The starting design is a nanobody that sits against a YdhG-like domain-containing protein from an unclassified Bacteroidota bacterium, mainly through its CDR2 and CDR3 loops. All structures and binding effects here are model predictions, and experiments might show otherwise.

Target: MLGKYNHVDEYMQHLPSWMQPVFNQVRMLLLTFPEVTEKIRYNTPFYDCNGKMMIYFTVFQKTKLVLGFCNGYLLTDDVGILLHNQKQKYIRHWEFMHGAFIQDELLVQYIQQAINVSIHLQQTKHERKTR

Starting nanobody: EVQLVESGGGVVQPGGSLRLSCAASGSDFSEYDLAWYRQAPGKQRELVALIIKDDIFLSADSVKGRFTISRVNAKDTVYLQMNSLRPEDTALYYCYMLYDEDDYEEEYWGQGTLVTVSS

Backbone model:
């Protein structure tokens, strides 16, 4: 686990083959945002907003590719796409199963919301520390 | 200076359970990622379980469903509950703390606690 994947490309190559195009498509959308930087933490791809953790990938039992939103509890989810594991307070998941179609426009909307939430939380945290 | 002290290791039969503890001193525990690593003889150190921001739980495939990481911030303590232990879980188990945000990295390792699973 530790040191097994040094780059996101290595991570992607070890995904089940059906997940690879889904992963690449989501990854490319994430990287179109100038606020977003990509890095490996704990052998897992993370997408930070201005240096703070925002979004990450994981795999559930090799049957689902999961996009985790670190502050998912603050996102507006009228469509009902985000799932909540009751053991997790803040994180919400967007799951992709075999045969999933990626709704690029919806995904971009959720990524933009996540960016806006992250920026807002960073601003309010700074204000609280300086009080 | 930050110090991490593990405890709770020992000898246990296959199928048994152990609970490891790690106490931190010298730092505000709540701001860090917390993990357990292990190193078996002749092998590289590997991540066992991880908790980030109280919400993100990552674990090795080999221990998934059997090991649970948790934290108690009031005690500056992180735990590893190990169930259904197997001989291949025999290793030195290390507590780990990491801060890795804002282009800044700060990490700490404990000295390790030995877990032996034998019949």
């Amino acid at each position: 686990m530790l040191g097994k994947y040094n780059h996101v490309d290595e991570y992607m190559q070890h995904l089940p083959s059906w997940m690879q195009p889904v992963f690449n498509q989501v990854r490319m959308l994430l990287l179109t945002f100038p606020e977003v930087t990509e890095k490996i933490r704990y052998n897992t791809p993370f997408y930070d907003c201005n240096g703070k953790m925002m979004i990450y990938f994981t795999v559930f039992q090799k049957t689902k590719l999961v996009l985790g939103f670190c502050n998912g509890y603050l996102l507006t989810d009228d469509v009902g796409i985000l799932l909540h594991n009751q053991k997790q307070k803040y994180i919400r998941h967007w799951e992709f199963m075999h045969g999933a179609f990626i709704q690029d426009e919806l995904l971009v909307q959720y990524i933009q919301q996540a960016i806006n939430v992250s920026i807002h939380l960073q601003q309010t945290k700074h204000e609280r520390k300086t009080r | 200076e930050v110090q991490l002290v593990e405890s709770g290791g020992g000898v246990v039969q296959p199928g048994g359970s152990l609970r490891l503890s790690c106490a931190a001193s010298g730092s505000d525990f709540s701001e860090y990622d917390l993990a357990w690593y292990r190193q078996a003889p002749g092998k590289q150190r590997e991540l066992v379980a991880l908790i980030i921001k109280d919400d993100i739980f990552l674990s090795a495939d080999s221990v998934k469903g059997r090991f649970t990481i948790s934290r108690v911030n009031a005690k500056d303590t992180v735990y590893l509950q190990m169930n259904s232990l197997r001989p291949e879980d025999t290793a030195l188990y290390y507590c780990y703390m990491l801060y890795d945000e804002d282009d800044y990295e700060e990490e700490y390792w404990g000295q390790g606690t030995l877990v032996t699973v034998s019949s």

Residues are numbered sequentially, without an antibody numbering scheme. The binder's Asp33, Leu50 and Leu98 gather around target Tyr42. In CDR2, Asp55 hydrogen-bonds to the target backbone at Lys89, Tyr90 and Ile91, while Ile56 rests against target Phe46, Tyr56 and Ile91. Acidic CDR3 residues pair with target Lys39, Arg41 and Lys52. This design is our first template, the running best against which each variant is compared.

Does Ile56→Pro/Tyr99→Lys push the binder's affinity up or down?

Prediction: Up, and this variant becomes the template. Pro56 gives up isoleucine's hydrophobic contacts and makes a backbone hydrogen bond to target Gln88, while the binder's Phe57 takes over against target Phe46 and Tyr56. Position 99 goes from grazing target Lys52 to having no steady partner. Proline may favor this loop arrangement, but neither mutation is tested alone.

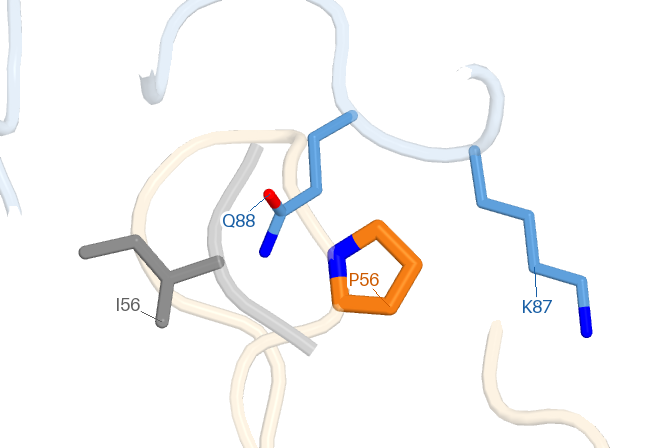
Ile56→Pro near target Lys87 and Gln88, with the old binder laid onto the new pose, the old side chain gray, the new one orange and target residues blue. The close-ups each come from a single predicted structure, whose polar contacts are dashed; the text goes by what most predictions agree on, which may be fewer bonds.

With Glu101→Asp, would the complex be more or less stable?

Prediction: Less stable. The shorter acid trades its salt bridge with target Lys52 for bridges to Lys125 and Lys129. The binder's Asp100 also ends up near target Asp48, and repulsion between these like charges may contribute to the loss.

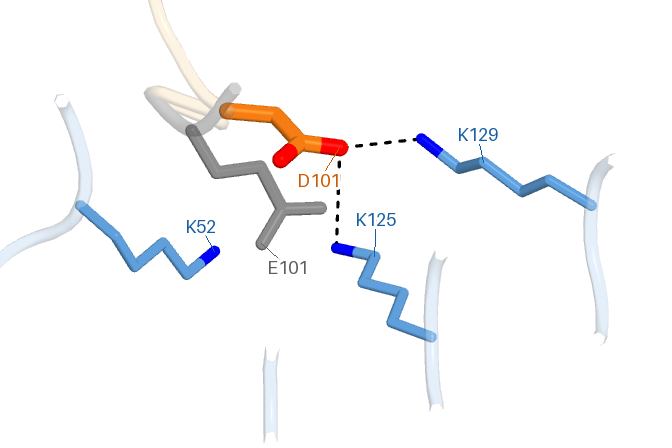
Glu101→Asp with target Lys52, Lys125 and Lys129, the old binder laid onto the new pose.

After Asp54→Gln, does the binder attach better than before?

Prediction: No, about as before, so the template stays. Glutamine lies against target Tyr90, which aspartate only brushes. Elsewhere, binder Glu31 gains a salt bridge to target Lys125 and binder Lys53 loses a hydrogen bond to target Asn71, so the changes may cancel.

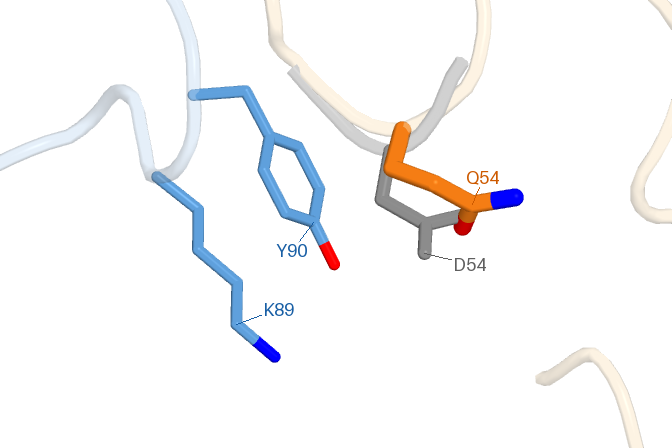
Asp54→Gln beside target Lys89 and Tyr90.

What happens to binding if we go with Asp102→Gln?

Prediction: It gets weaker. Aspartate has a salt bridge to target Lys52 and a backbone hydrogen bond to target Gly51. Neutral glutamine merely leans on Gly51, which suggests that the charge or the backbone fit matters in this template.

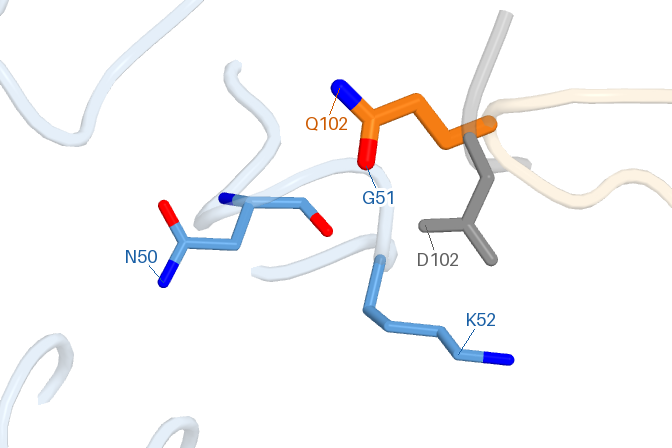
Asp102→Gln near target Asn50, Gly51 and Lys52.

Which way does Phe57→His/Asp102→Ser move the affinity?

Prediction: Down. Histidine hydrogen-bonds to target Tyr56 but loses phenylalanine's contact with Phe46. Serine keeps the backbone bond to target Gly51, yet like glutamine it cannot form the Lys52 salt bridge. Either loss could be responsible.

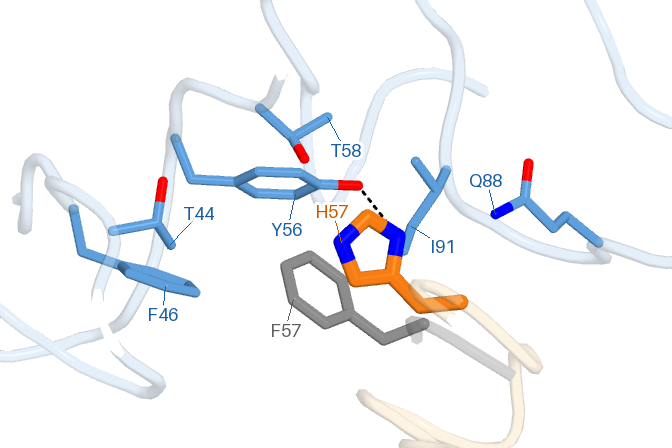
Phe57→His among target Phe46, Tyr56, Gln88 and Ile91.

If Lys53→Asp goes into the binder, does the complex gain or lose stability?

Prediction: It gains, and we carry the mutation forward. Lysine touches target Tyr90 and hydrogen-bonds to Asn71, whereas aspartate has no lasting partner. The benefit may be indirect: the binder's Phe57 now also reaches target Cys70 and Ile91 and makes a backbone hydrogen bond to Tyr56. That apparently outweighs binder Asp100 losing its hold on target Arg41.

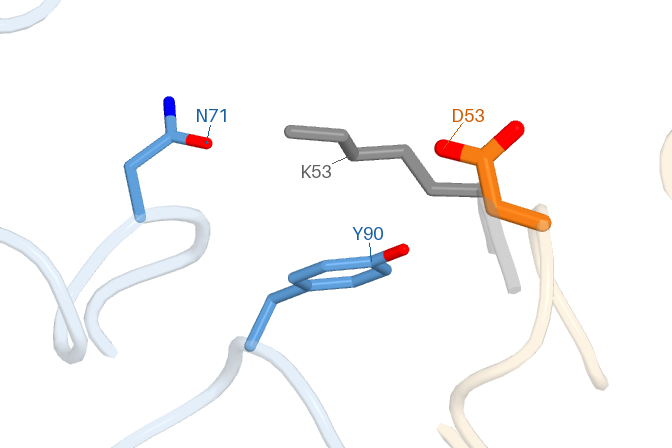
Lys53→Asp near target Asn71 and Tyr90.

Could you say whether Pro56→Val/Phe57→Met makes the binder attach better?

Prediction: No, it attaches far less well. The pose shifts, and valine occupies the patch of target Phe46, Tyr56 and Ile91, leaving methionine only grazing Lys87 and Gln88. Proline's backbone bond to target Gln88 is gone. A small branched side chain is probably a poor substitute for a ring on this patch, though the two effects cannot be separated.

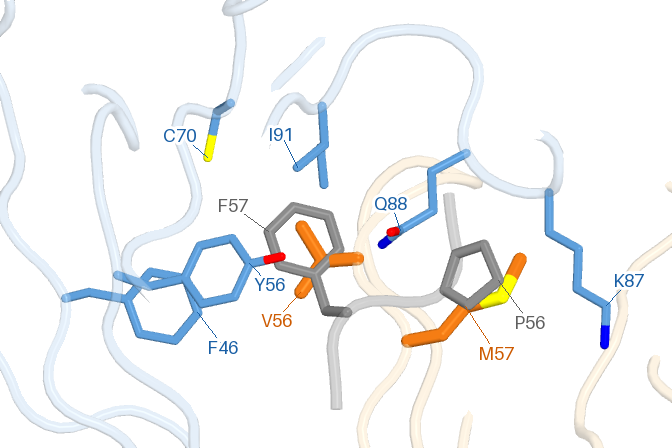
Pro56→Val/Phe57→Met with target Phe46, Tyr56, Cys70, Lys87, Gln88 and Ile91.

What does Tyr96→Arg do to binding?

Prediction: It weakens it. Both side chains only skim target Tyr42, so their own contacts explain little. The binder's Asp33 stops resting against that ring, which may count for more than the contacts gained in CDR3.

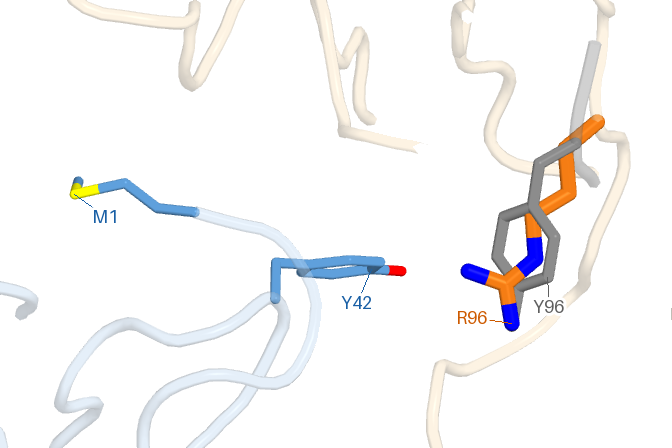
Tyr96→Arg near target Met1 and Tyr42.

In your opinion, does Glu106→Asp raise or lower the affinity?

Prediction: It raises it, giving us a new template. Neither acid has a steady contact with the target, so the contacts do not explain this gain.

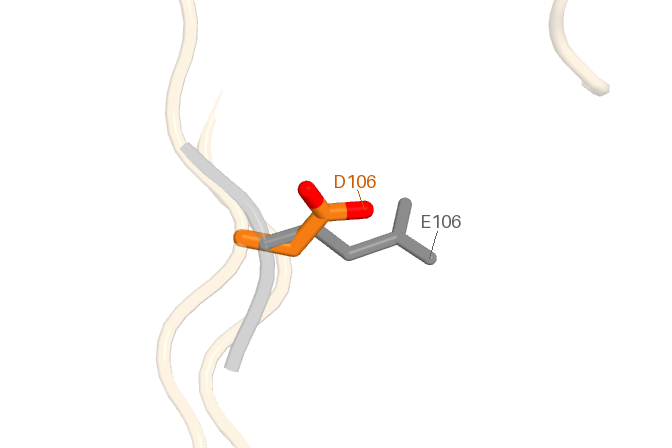
Glu106→Asp, with no target residue close enough to draw.

Would Phe57→Tyr/Asp100→Glu leave the complex more or less stable?

Prediction: More stable, and both mutations join the template. Tyrosine keeps the ring against target Phe46, Tyr56, Cys70 and Ile91, though without the backbone bond to Tyr56. Aspartate pairs with target Lys39 alone, while the longer glutamate also reaches Arg41. That added reach is a plausible cause, but no variant isolates it.

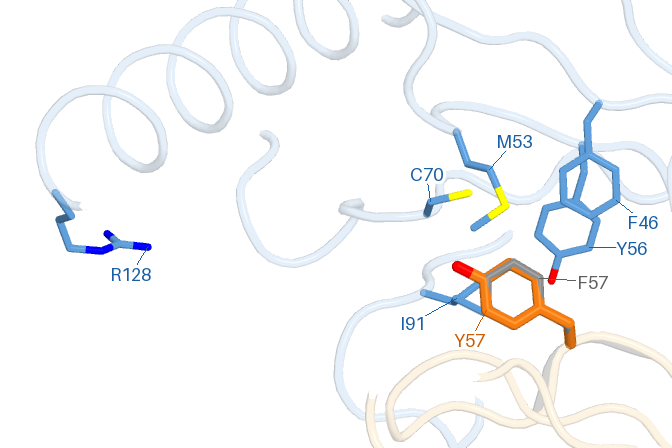
Phe57→Tyr against target Phe46, Tyr56, Cys70 and Ile91.

Does the binder hold the target better after Asp33→Trp?

Prediction: No, far less well. Tryptophan touches target Arg41, Tyr42 and Met53, but aspartate's hydrogen bond to Tyr42 disappears, and binder Leu98 loses contact with that ring. The bulk seems to disrupt a specific fit.

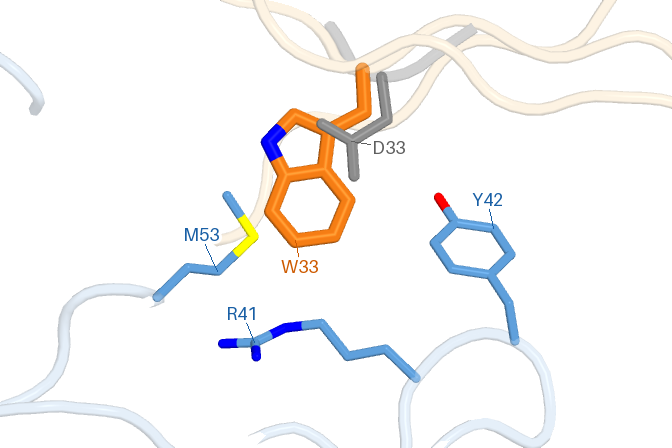
Asp33→Trp with target Arg41, Tyr42 and Met53.

What happens to binding with Glu107→Asp?

Prediction: Nothing much, and we keep the template. Neither side chain engages the target steadily, which fits a roughly unchanged result.

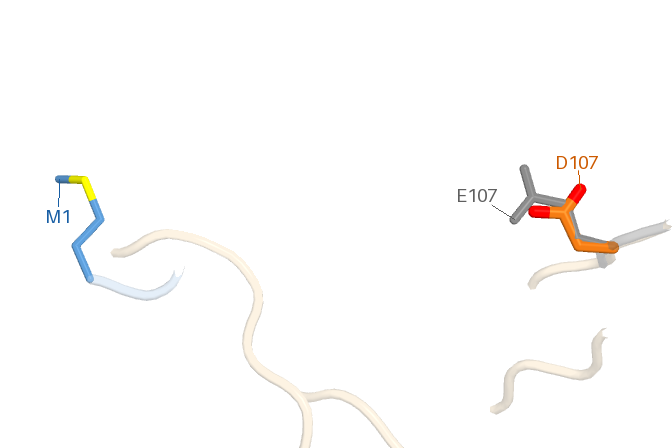
Glu107→Asp near target Met1.

Does Asp55→Phe send the affinity up or down?

Prediction: Far down. Aspartate nestles along the target loop from Gln88 to Ile91 and hydrogen-bonds to its backbone, something a phenyl ring cannot do. The variant has no reliable modelled pose, so its contacts are unknown, but losing this anchor is the likely cause.

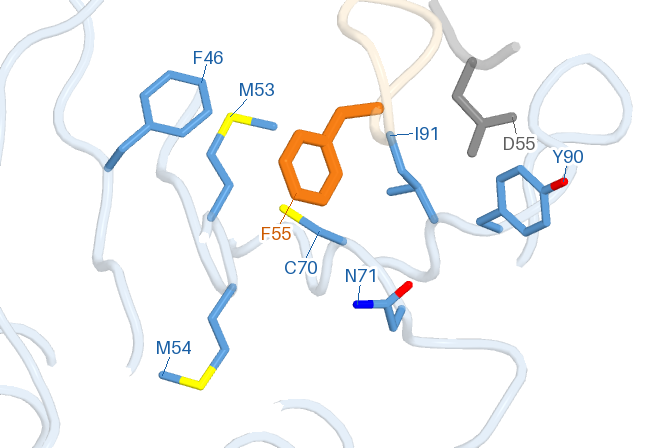
Asp55→Phe near target Asn71, Tyr90 and Ile91, with the variant laid onto the earlier design's pose.

With Asp33→Ile/Tyr57→Phe, is the complex more or less stable?

Prediction: Much less stable. Phenylalanine keeps tyrosine's partners, but isoleucine only brushes target Tyr42 and Met53, forfeiting the hydrogen bond to Tyr42. Binder Glu100 also loses its salt bridge to target Lys39. Given the tryptophan result, position 33 is the likelier cause, although this pair cannot establish that.

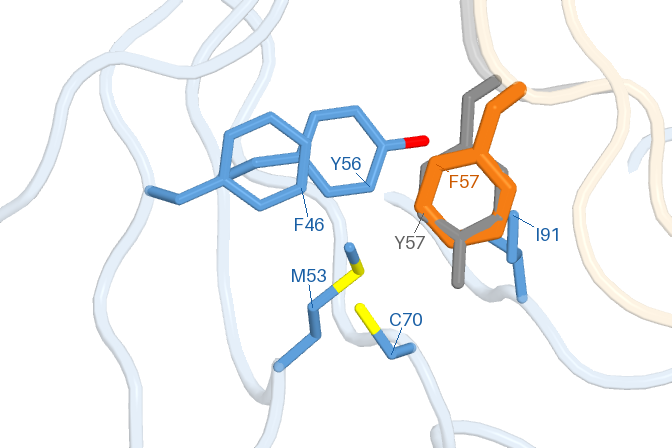
Tyr57→Phe against target Phe46, Tyr56, Cys70 and Ile91.

Would you say the binder attaches better after Tyr57→Glu?

Prediction: No, it attaches much less well. Glutamate hydrogen-bonds to target Tyr56, Gln88 and His93, but gives up the ring's contacts with Phe46 and Cys70. Those bonds probably cannot repay the cost of placing a charge on a largely hydrophobic surface.

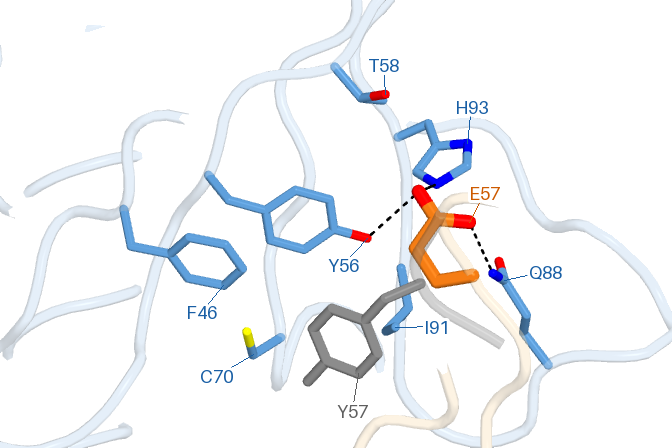
Tyr57→Glu with target Phe46, Tyr56, Cys70, Gln88, Ile91 and His93.

The best design overall carries Lys53→Asp/Ile56→Pro/Phe57→Tyr/Tyr99→Lys/Asp100→Glu/Glu106→Asp. It is predicted to bind far better than the starting design, and its interface is modelled with confidence.

Final nanobody: EVQLVESGGGVVQPGGSLRLSCAASGSDFSEYDLAWYRQAPGKQRELVALIIDDDPYLSADSVKGRFTISRVNAKDTVYLQMNSLRPEDTALYYCYMLKEEDDYEDEYWGQGTLVTVSS

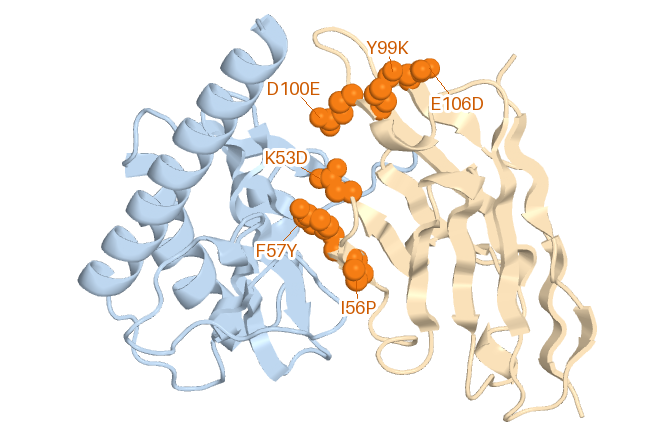
The final complex, with the target pale blue, the binder pale orange and the side chains that differ from the start as orange spheres.

So what does this target want from a binder? The predictions favor a small acid at binder position 55 to grip the backbone of target Lys89 to Ile91. Next to it they favor Pro56 against target Gln88, and a tyrosine or phenylalanine ring at 57 covering target Phe46, Tyr56, Cys70 and Ile91. Target Tyr42 suits a hydrogen bond from the binder's Asp33, with Leu50 and Leu98 alongside, while target Lys39 and Arg41 suit an acid with the reach of Glu100.

The predictions also favor aspartate at binder positions 53 and 106, though neither touches the target steadily, and keeping Tyr96, Glu101 and Asp102. They argue against hydrophobic replacements at 33 or 55 and against a charge at 57, even when the substitution brings new contacts.